Interviewer: The starting design is a nanobody against ThiS, a bacterial sulfur carrier protein.

The target sequence is: MNLIVNGQPASFSFESGTVLDLLHAYSLEQKMVVVEIDGSIVPKPDWAATQLENGQRIELVHFVGGG

The nanobody starts as: QWQLVESGGGLVQAGGSLRLSCTASGFTLGIPRKAWYRQTAGNEREWVAYISRLGTTYYAKSVKGRFTISRDNAKNTVYLQMNSLKPEDTAVYYCATARKDKDTGEWISYWGQGTPVTVSS

The two are predicted to dock like this:
């Protein structure tokens, strides 16, 4: 699957997957992150059920741990 | 070192209201994406609200309909209006912002020091 993540082209071996699968690939599933797909937020409760589509533009807005 | 400064926290009775403010300075001036997080003792920070670059607002399910995030660009300030407060809303509230490095795609974040909110029953 080919996506644009944080403004950078990214290729993944999975052909289908969820937002949660993407976060696992980036090791972000346990972090403070806001997921935007094509400008719209995907809330955390929807991560596991939201399917990725080839060519989507995704921002993984990471609020790196406080301090 | 003072990049984001929260204010407006305090003690309030259940059913009451508070308005939190977060004023940006230094490297955080002009960064549009803002978030509010909160943290109780012994727990991880929990997302509360977010305002996107375009001004669209989003809320955690537990606060939707009671809390409102807004932005005043002229004052470099973001607000969290908290209505119908419950004891479960007791936490330290943190303001955060993030910008993307356009060359690397990495997000750079800044946090305030937090403002405590206590909601008594």
């Amino acid at each position: 699957m080919n996506l644009i993540v944080n403004g950078q082209p990214a290729s993944f071996s999975f052909e289908s997957g969820t937002v949660l699968d993407l976060l696992h690939a980036y090791s972000l599933e346990q972090k403070m992150v806001v997921v935007e797909i094509d400008g719209s937020i995907v809330p955390k409760p929807d991560w596991a059920a939201t399917q990725l589509e080839n060519g989507q533009r995704i921002e993984l807005v990471h609020f790196v741990g406080g301090g | 070192q003072w990049q984001l400064v929260e204010s407006g926290g305090g003690l309030v009775q259940a059913g009451g209201s508070l308005r939190l403010s977060c004023t940006a300075s230094g490297f955080t001036l002009g960064i549009p994406r803002k978030a509010w997080y909160r943290q109780t003792a012994g727990n991880e920070r929990e997302w509360v609200a977010y305002i996107s670059r375009l001004g669209t607002t989003y809320y955690a399910k537990s606060v939707k309909g009671r809390f409102t995030i807004s932005r005043d660009n002229a004052k470099n300030t973001v607000y969290l209006q908290m209505n119908s407060l419950k004891p479960e809303d007791t936490a330290v509230y943190y303001c955060a912002t993030a910008r993307k490095d356009k060359d690397t795609g990495e997000w750079i974040s800044y946090w305030g020091q937090g403002t405590p909110v206590t909601v008594s029953s």

How does it sit on the target?

Designer: Every structure and binding effect here is computed, not measured, and may be mistaken. Numbering runs sequentially along each chain, without an antibody scheme. Target F63 lies among binder A35, Y37, Y50, A96, A98, S109 and W111. Nearby, binder R33 and Y50 make polar contacts with target E36, while W107 in the CDR3 loop lies along the target strand from E59 to H62.

Interviewer: What happens with binder substitutions A96→G and T104→I?

Designer: A96 rests against target F63, and T104 grazes target Q8. The variant is expected to be a weaker binder, so the start remains the parent sequence, the one the next step builds on. No reliable pose emerges, but losing a methyl group beside F63 may loosen the fit.

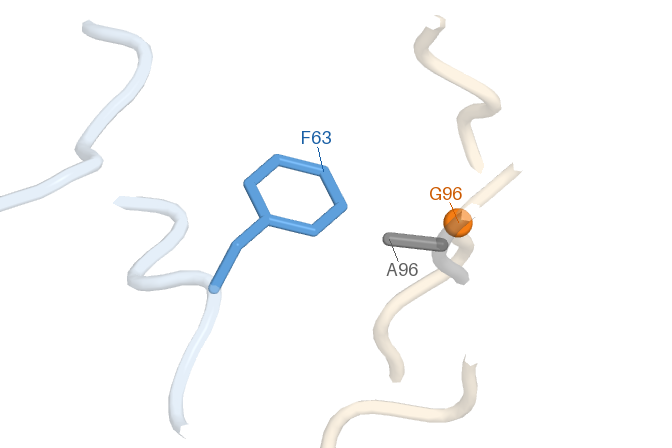
A96→G beside target F63, with the old side chain gray, the new one orange and target residues blue. These views use one predicted model apiece and draw its polar contacts as dashes; a bond that most other predictions lack is treated as absent in the text.

Interviewer: What about R33→A with Y50→N?

Designer: R33 forms a salt bridge with target E36 and touches V61; Y50 hydrogen-bonds to E36 and covers target V34, I41 and F63. A weaker binder is expected. Its placement is uncertain, though these shorter side chains probably give up both polar and hydrophobic contact.

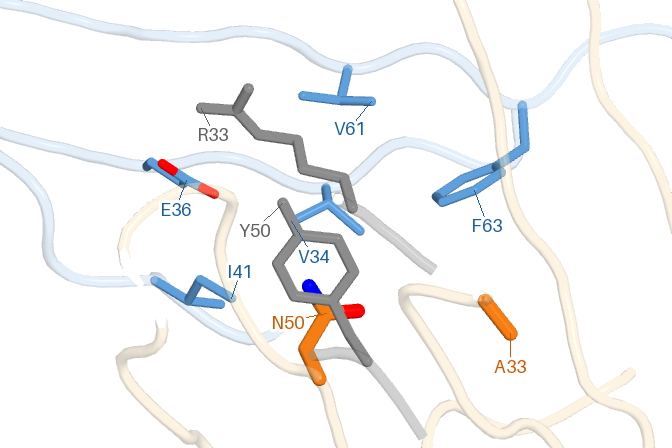
Y50→N and R33→A with target V34, E36, I41, V61 and F63.

Interviewer: And Y50→R with D103→H?

Designer: Y50 covers that largely hydrophobic patch, while D103 has no lasting target contact. This is expected to be a far weaker binder. There is no dependable structure to inspect, but charged arginine may be a poor replacement for a ring there.

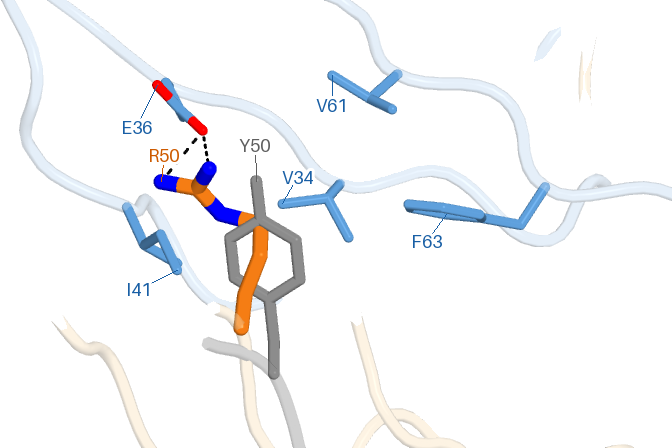
Y50→R with target V34, E36, I41, V61 and F63.

Interviewer: How do Y58→E and W107→Y fare?

Designer: Y58, in CDR2, touches target I41. W107 lines the target strand, hydrogen-bonding to N6 and the L60 backbone. The result is expected to be a stronger binder and becomes the parent sequence. E58 contacts target I41 and P43, and Y107 meets N6, L60 and V61 while hydrogen-bonding to E59. Binder Y50 also settles against E36. Either substitution could account for the gain.

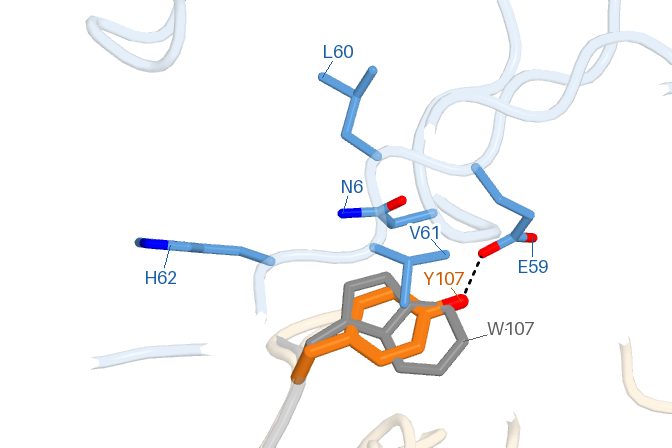
W107→Y with target N6 and E59 through H62.

Interviewer: What follows from R33→E and Y107→G?

Designer: R33 pairs with target E36, and Y107 lies over L60 and V61. The expectation is a much weaker binder, with no clear pose. Glutamate probably repels E36, and glycine leaves no side chain to cover the strand.

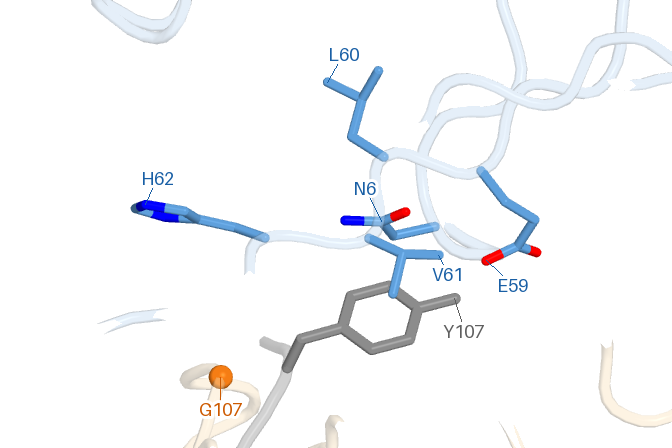
Y107→G with target N6 and E59 through H62.

Interviewer: Suppose the step is E58→L with G105→N?

Designer: E58 touches target I41 and P43, and the G105 backbone hydrogen-bonds to target N6. The pair is expected to make a weaker binder. L58 keeps the same neighbors, while N105 leans on target Q8 and lacks the N6 bond. That loss may matter, although binder K100 gains a bond to the N6 backbone.

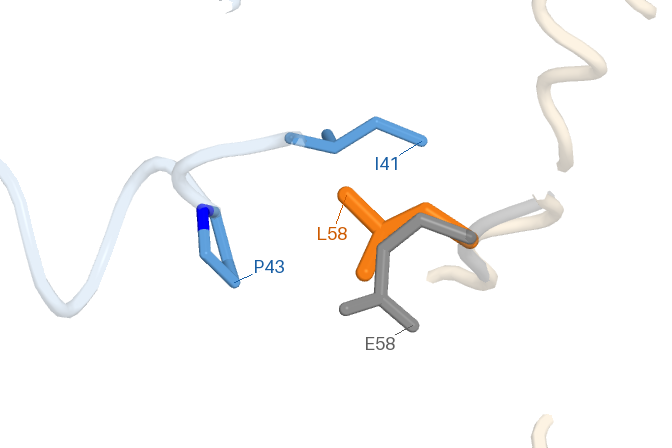
E58→L beside target I41 and P43.

Interviewer: And T56→M with Y107→Q?

Designer: T56 sits against target I41; Y107 contacts N6 and the strand. This too is expected to be a weaker binder. M56 only brushes target G39 and I41, and Q107 scarcely reaches the strand. The lost packing seems to outweigh gains such as a salt bridge from binder R33 to target E59.

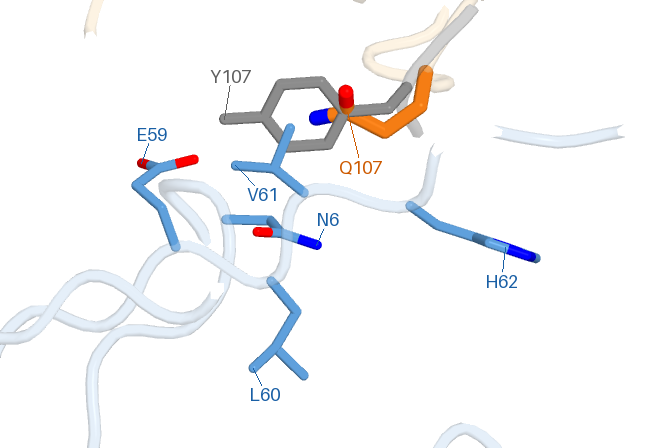
Y107→Q with target N6 and E59 through H62.

Interviewer: What of Y50→F with Y107→W?

Designer: Y50 hydrogen-bonds to target E36, and Y107 to target E59. Replacing both is expected to give a weaker binder. F50 keeps the packing but has no hydroxyl for E36, while W107 recovers its bonds to N6 and the L60 backbone. The missing hydroxyl is a plausible cause, though it isn't isolated.

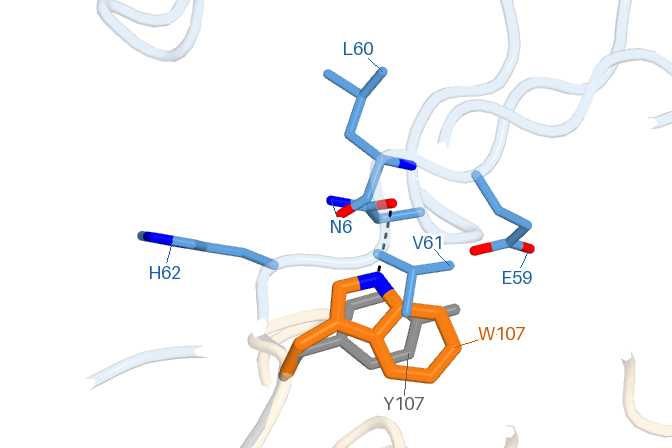
Y107→W with target N6 and E59 through H62.

Interviewer: How about K100→Y and G105→H, both in CDR3?

Designer: K100 touches target N6 and forms a salt bridge with E59; G105 bonds to N6 through its backbone. A stronger binder is expected, and both substitutions enter the parent sequence. Y100 lies against N6 and hydrogen-bonds to its backbone, while H105 packs against target Q8 and hydrogen-bonds to it. Rings with polar groups may suit these amide residues well enough to offset the lost salt bridge.

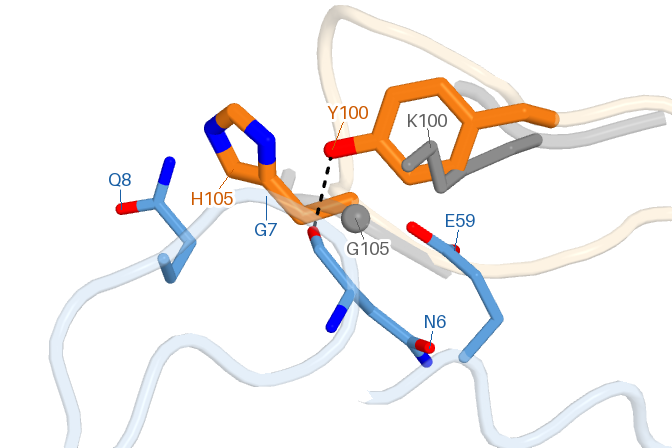
K100→Y and G105→H with target N6, G7, Q8 and E59.

Interviewer: What do T97→Y and Y107→N do?

Designer: T97 skims target F63, and Y107 covers L60 and V61. The variant is expected to be a far weaker binder. Y97 still only skims F63, and N107 bonds to the L60 backbone without the ring's packing, which is the likely cost. Binder Y100 also loses its bond to target N6.

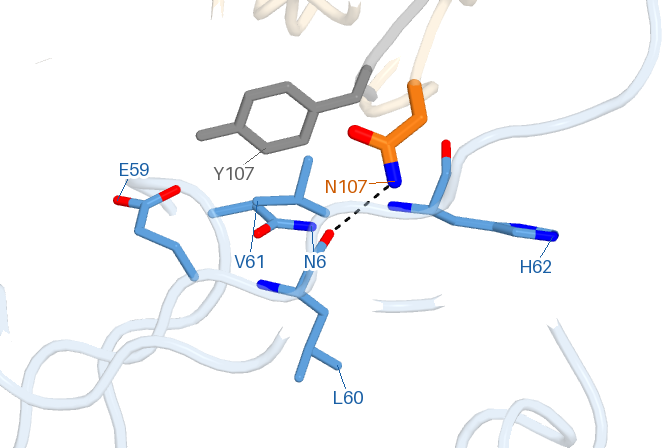
Y107→N with target N6 and E59 through H62.

Interviewer: And R33→L together with Y50→R?

Designer: Both old residues engage target E36, with Y50 also covering V34, I41 and F63. A much weaker binder is expected. It cannot be placed with confidence, but leucine cannot form the salt bridge, and arginine may again suit the hydrophobic patch poorly.

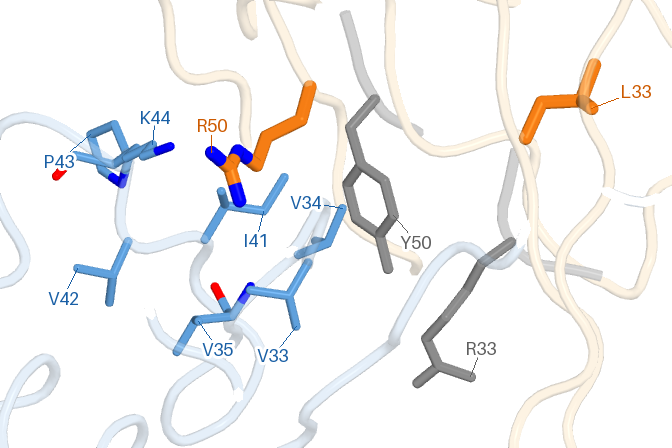
Y50→R and R33→L with target V33 through V35 and I41 through K44.

Interviewer: Where does R33→Y with S109→T lead?

Designer: R33 contacts target E36 and V61; S109 touches target F63 and bonds to the V64 backbone. This is expected to be a far weaker binder, and its pose is unresolved. Tyrosine removes a positive charge, and threonine's extra methyl might crowd the target backbone.

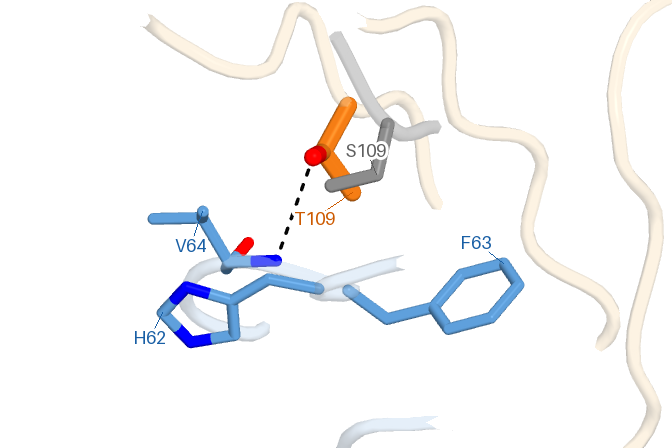
S109→T beside target H62, F63 and V64.

Interviewer: What about T97→I with Y107→K?

Designer: T97 hardly meets target F63, whereas Y107 lies on the strand and bonds to E59. Again the expectation is a much weaker binder, without a trustworthy pose. Lysine could in principle pair with E59, but probably cannot replace a flat ring over L60 and V61.

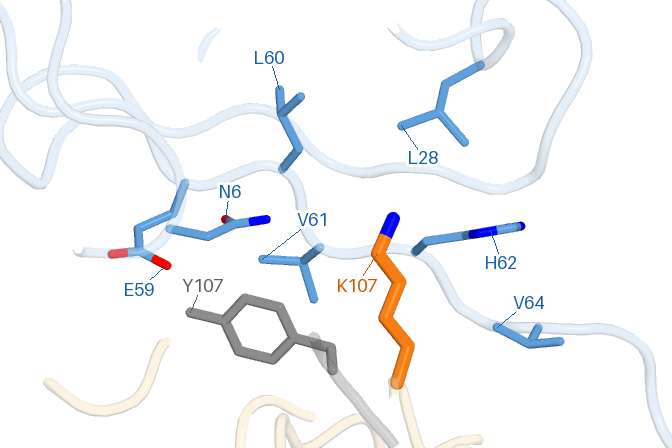
Y107→K with target N6, L28, E59 through H62 and V64.

Interviewer: How does Y50→W with E58→N compare?

Designer: Y50 covers target V34, I41 and F63 and bonds to E36; E58 touches I41 and P43. The result is expected to be a far weaker binder. Both new residues keep those contacts, but elsewhere binder R33, R45 and T56 lose their packing against target V61, M32 and I41, respectively. The larger ring may be nudging the surfaces apart.

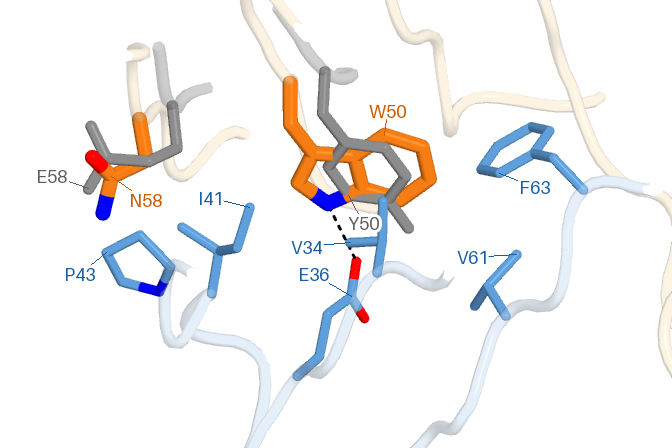
Y50→W and E58→N with target V34, E36, I41, P43, V61 and F63.

Interviewer: And T56→A with Y107→W?

Designer: T56 rests on target I41, and Y107 meets N6, L60 and V61 and bonds to E59. This is expected to be a stronger binder, and it becomes the parent sequence. A56 only grazes target G39 and I41, but W107 reaches H62 and bonds to the L60 backbone. Binder S109 adds a bond to the H62 backbone, and binder R45 meets target G66. A closer fit along this stretch may outweigh losing the R33 salt bridge and the Y100 and H105 hydrogen bonds. Tryptophan also appears in the losing pair with Y50→F, so it cannot take sole credit.

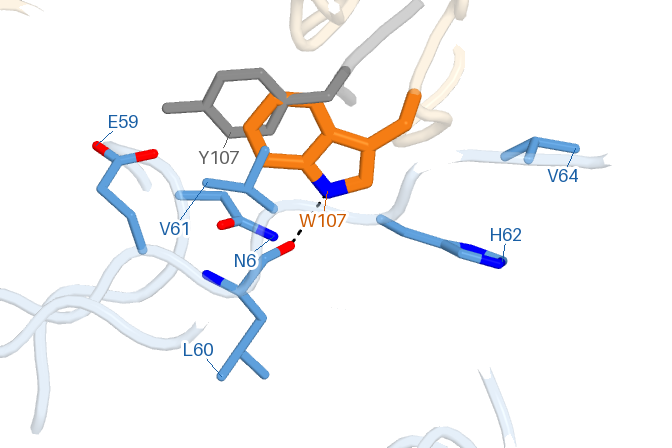
Y107→W with target N6, E59 through H62 and V64.

Interviewer: What happens with W107→Y and S109→D?

Designer: W107 lines the strand, and S109 bonds to the target backbone at H62 and V64. A weaker binder is expected. Y107 bonds to target E59, D109 bonds to the backbone of V64 and G65, and the polar contacts of binder R33, Y100 and H105 return. However, the backbone bonds to L60 and H62 disappear, as does binder W111's bond to V64, which may cost more.

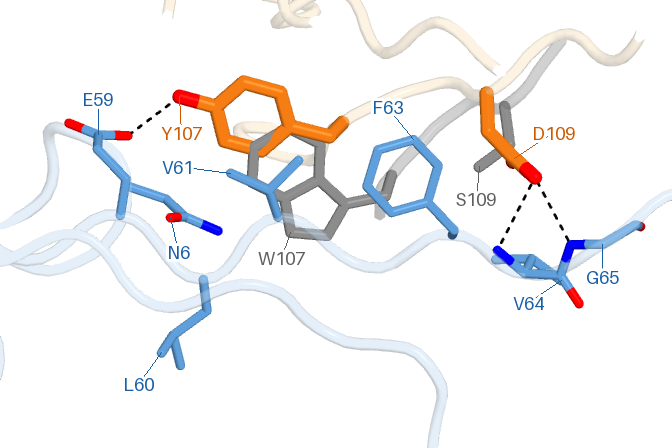
W107→Y and S109→D with target N6, E59 through V61 and F63 through G65.

Interviewer: How do A35→G and S52→G fare?

Designer: A35 sits against target F63, and S52 lightly touches target E36. The pair is expected to make a much weaker binder. G35 scarcely reaches F63, and G52 stays marginal at E36. Although binder R33 regains its salt bridge, the glycines may leave a gap beside F63 and loosen the binder's backbone.

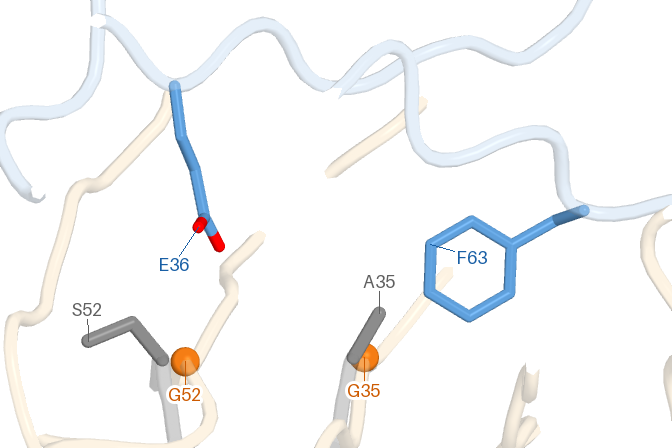
A35→G and S52→G beside target E36 and F63.

Interviewer: And R33→Y with K102→G?

Designer: In this parent sequence R33 rests on target V61, and K102 brushes target Q8. A far weaker binder is expected. Y33 still meets V61, and G102 has no stable contact, so the contacts don't explain a drop this large. Losing positive charge near target E36 and E59 is one possibility.

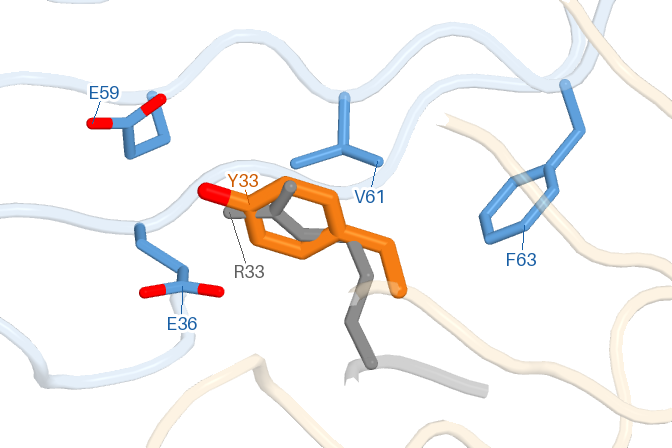
R33→Y with target E36, E59, V61 and F63.

Interviewer: Which design comes out best overall?

Designer: The one carrying T56→A, Y58→E, K100→Y and G105→H, with tryptophan back at 107. It is expected to be a far stronger binder than the start, and its interface is predicted with confidence.

Its sequence is: QWQLVESGGGLVQAGGSLRLSCTASGFTLGIPRKAWYRQTAGNEREWVAYISRLGATEYAKSVKGRFTISRDNAKNTVYLQMNSLKPEDTAVYYCATARYDKDTHEWISYWGQGTPVTVSS

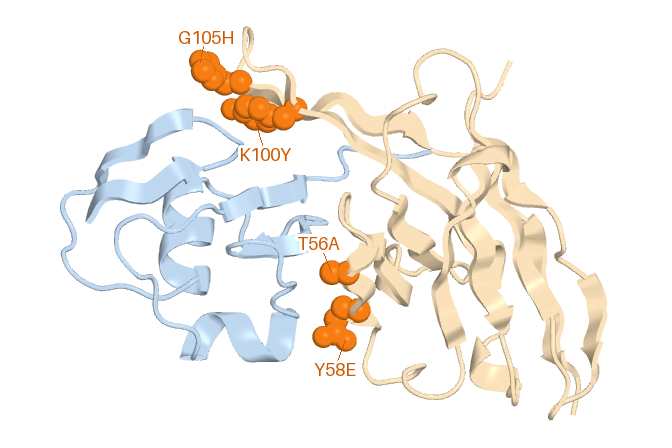
The whole final complex, with the target pale blue, the binder pale orange and side chains that differ from the start as orange spheres.

Interviewer: So what does this target want from a binder?

Designer: The substitutions come in pairs, so individual preferences are inferences. The predictions favor a snug enclosure for target F63, made of alanines at binder positions 35, 96 and 98 and the aromatic Y37, Y50 and W111. Tyrosine seems to suit position 50 because it combines a moderately sized ring with a hydroxyl for target E36.

Along the target strand, they favor arginine at binder 33, tryptophan or tyrosine at 107, and a small serine at 109 to hydrogen-bond with the target backbone. At the edges, they favor binder Y100 and H105 together near target N6 and Q8, and binder A56 and E58 near target I41.

They argue against glycine beside target F63, against replacing binder R33, Y50 or S109, and against nonaromatic residues at 107. An added salt bridge does not appear to make up for lost packing on this surface.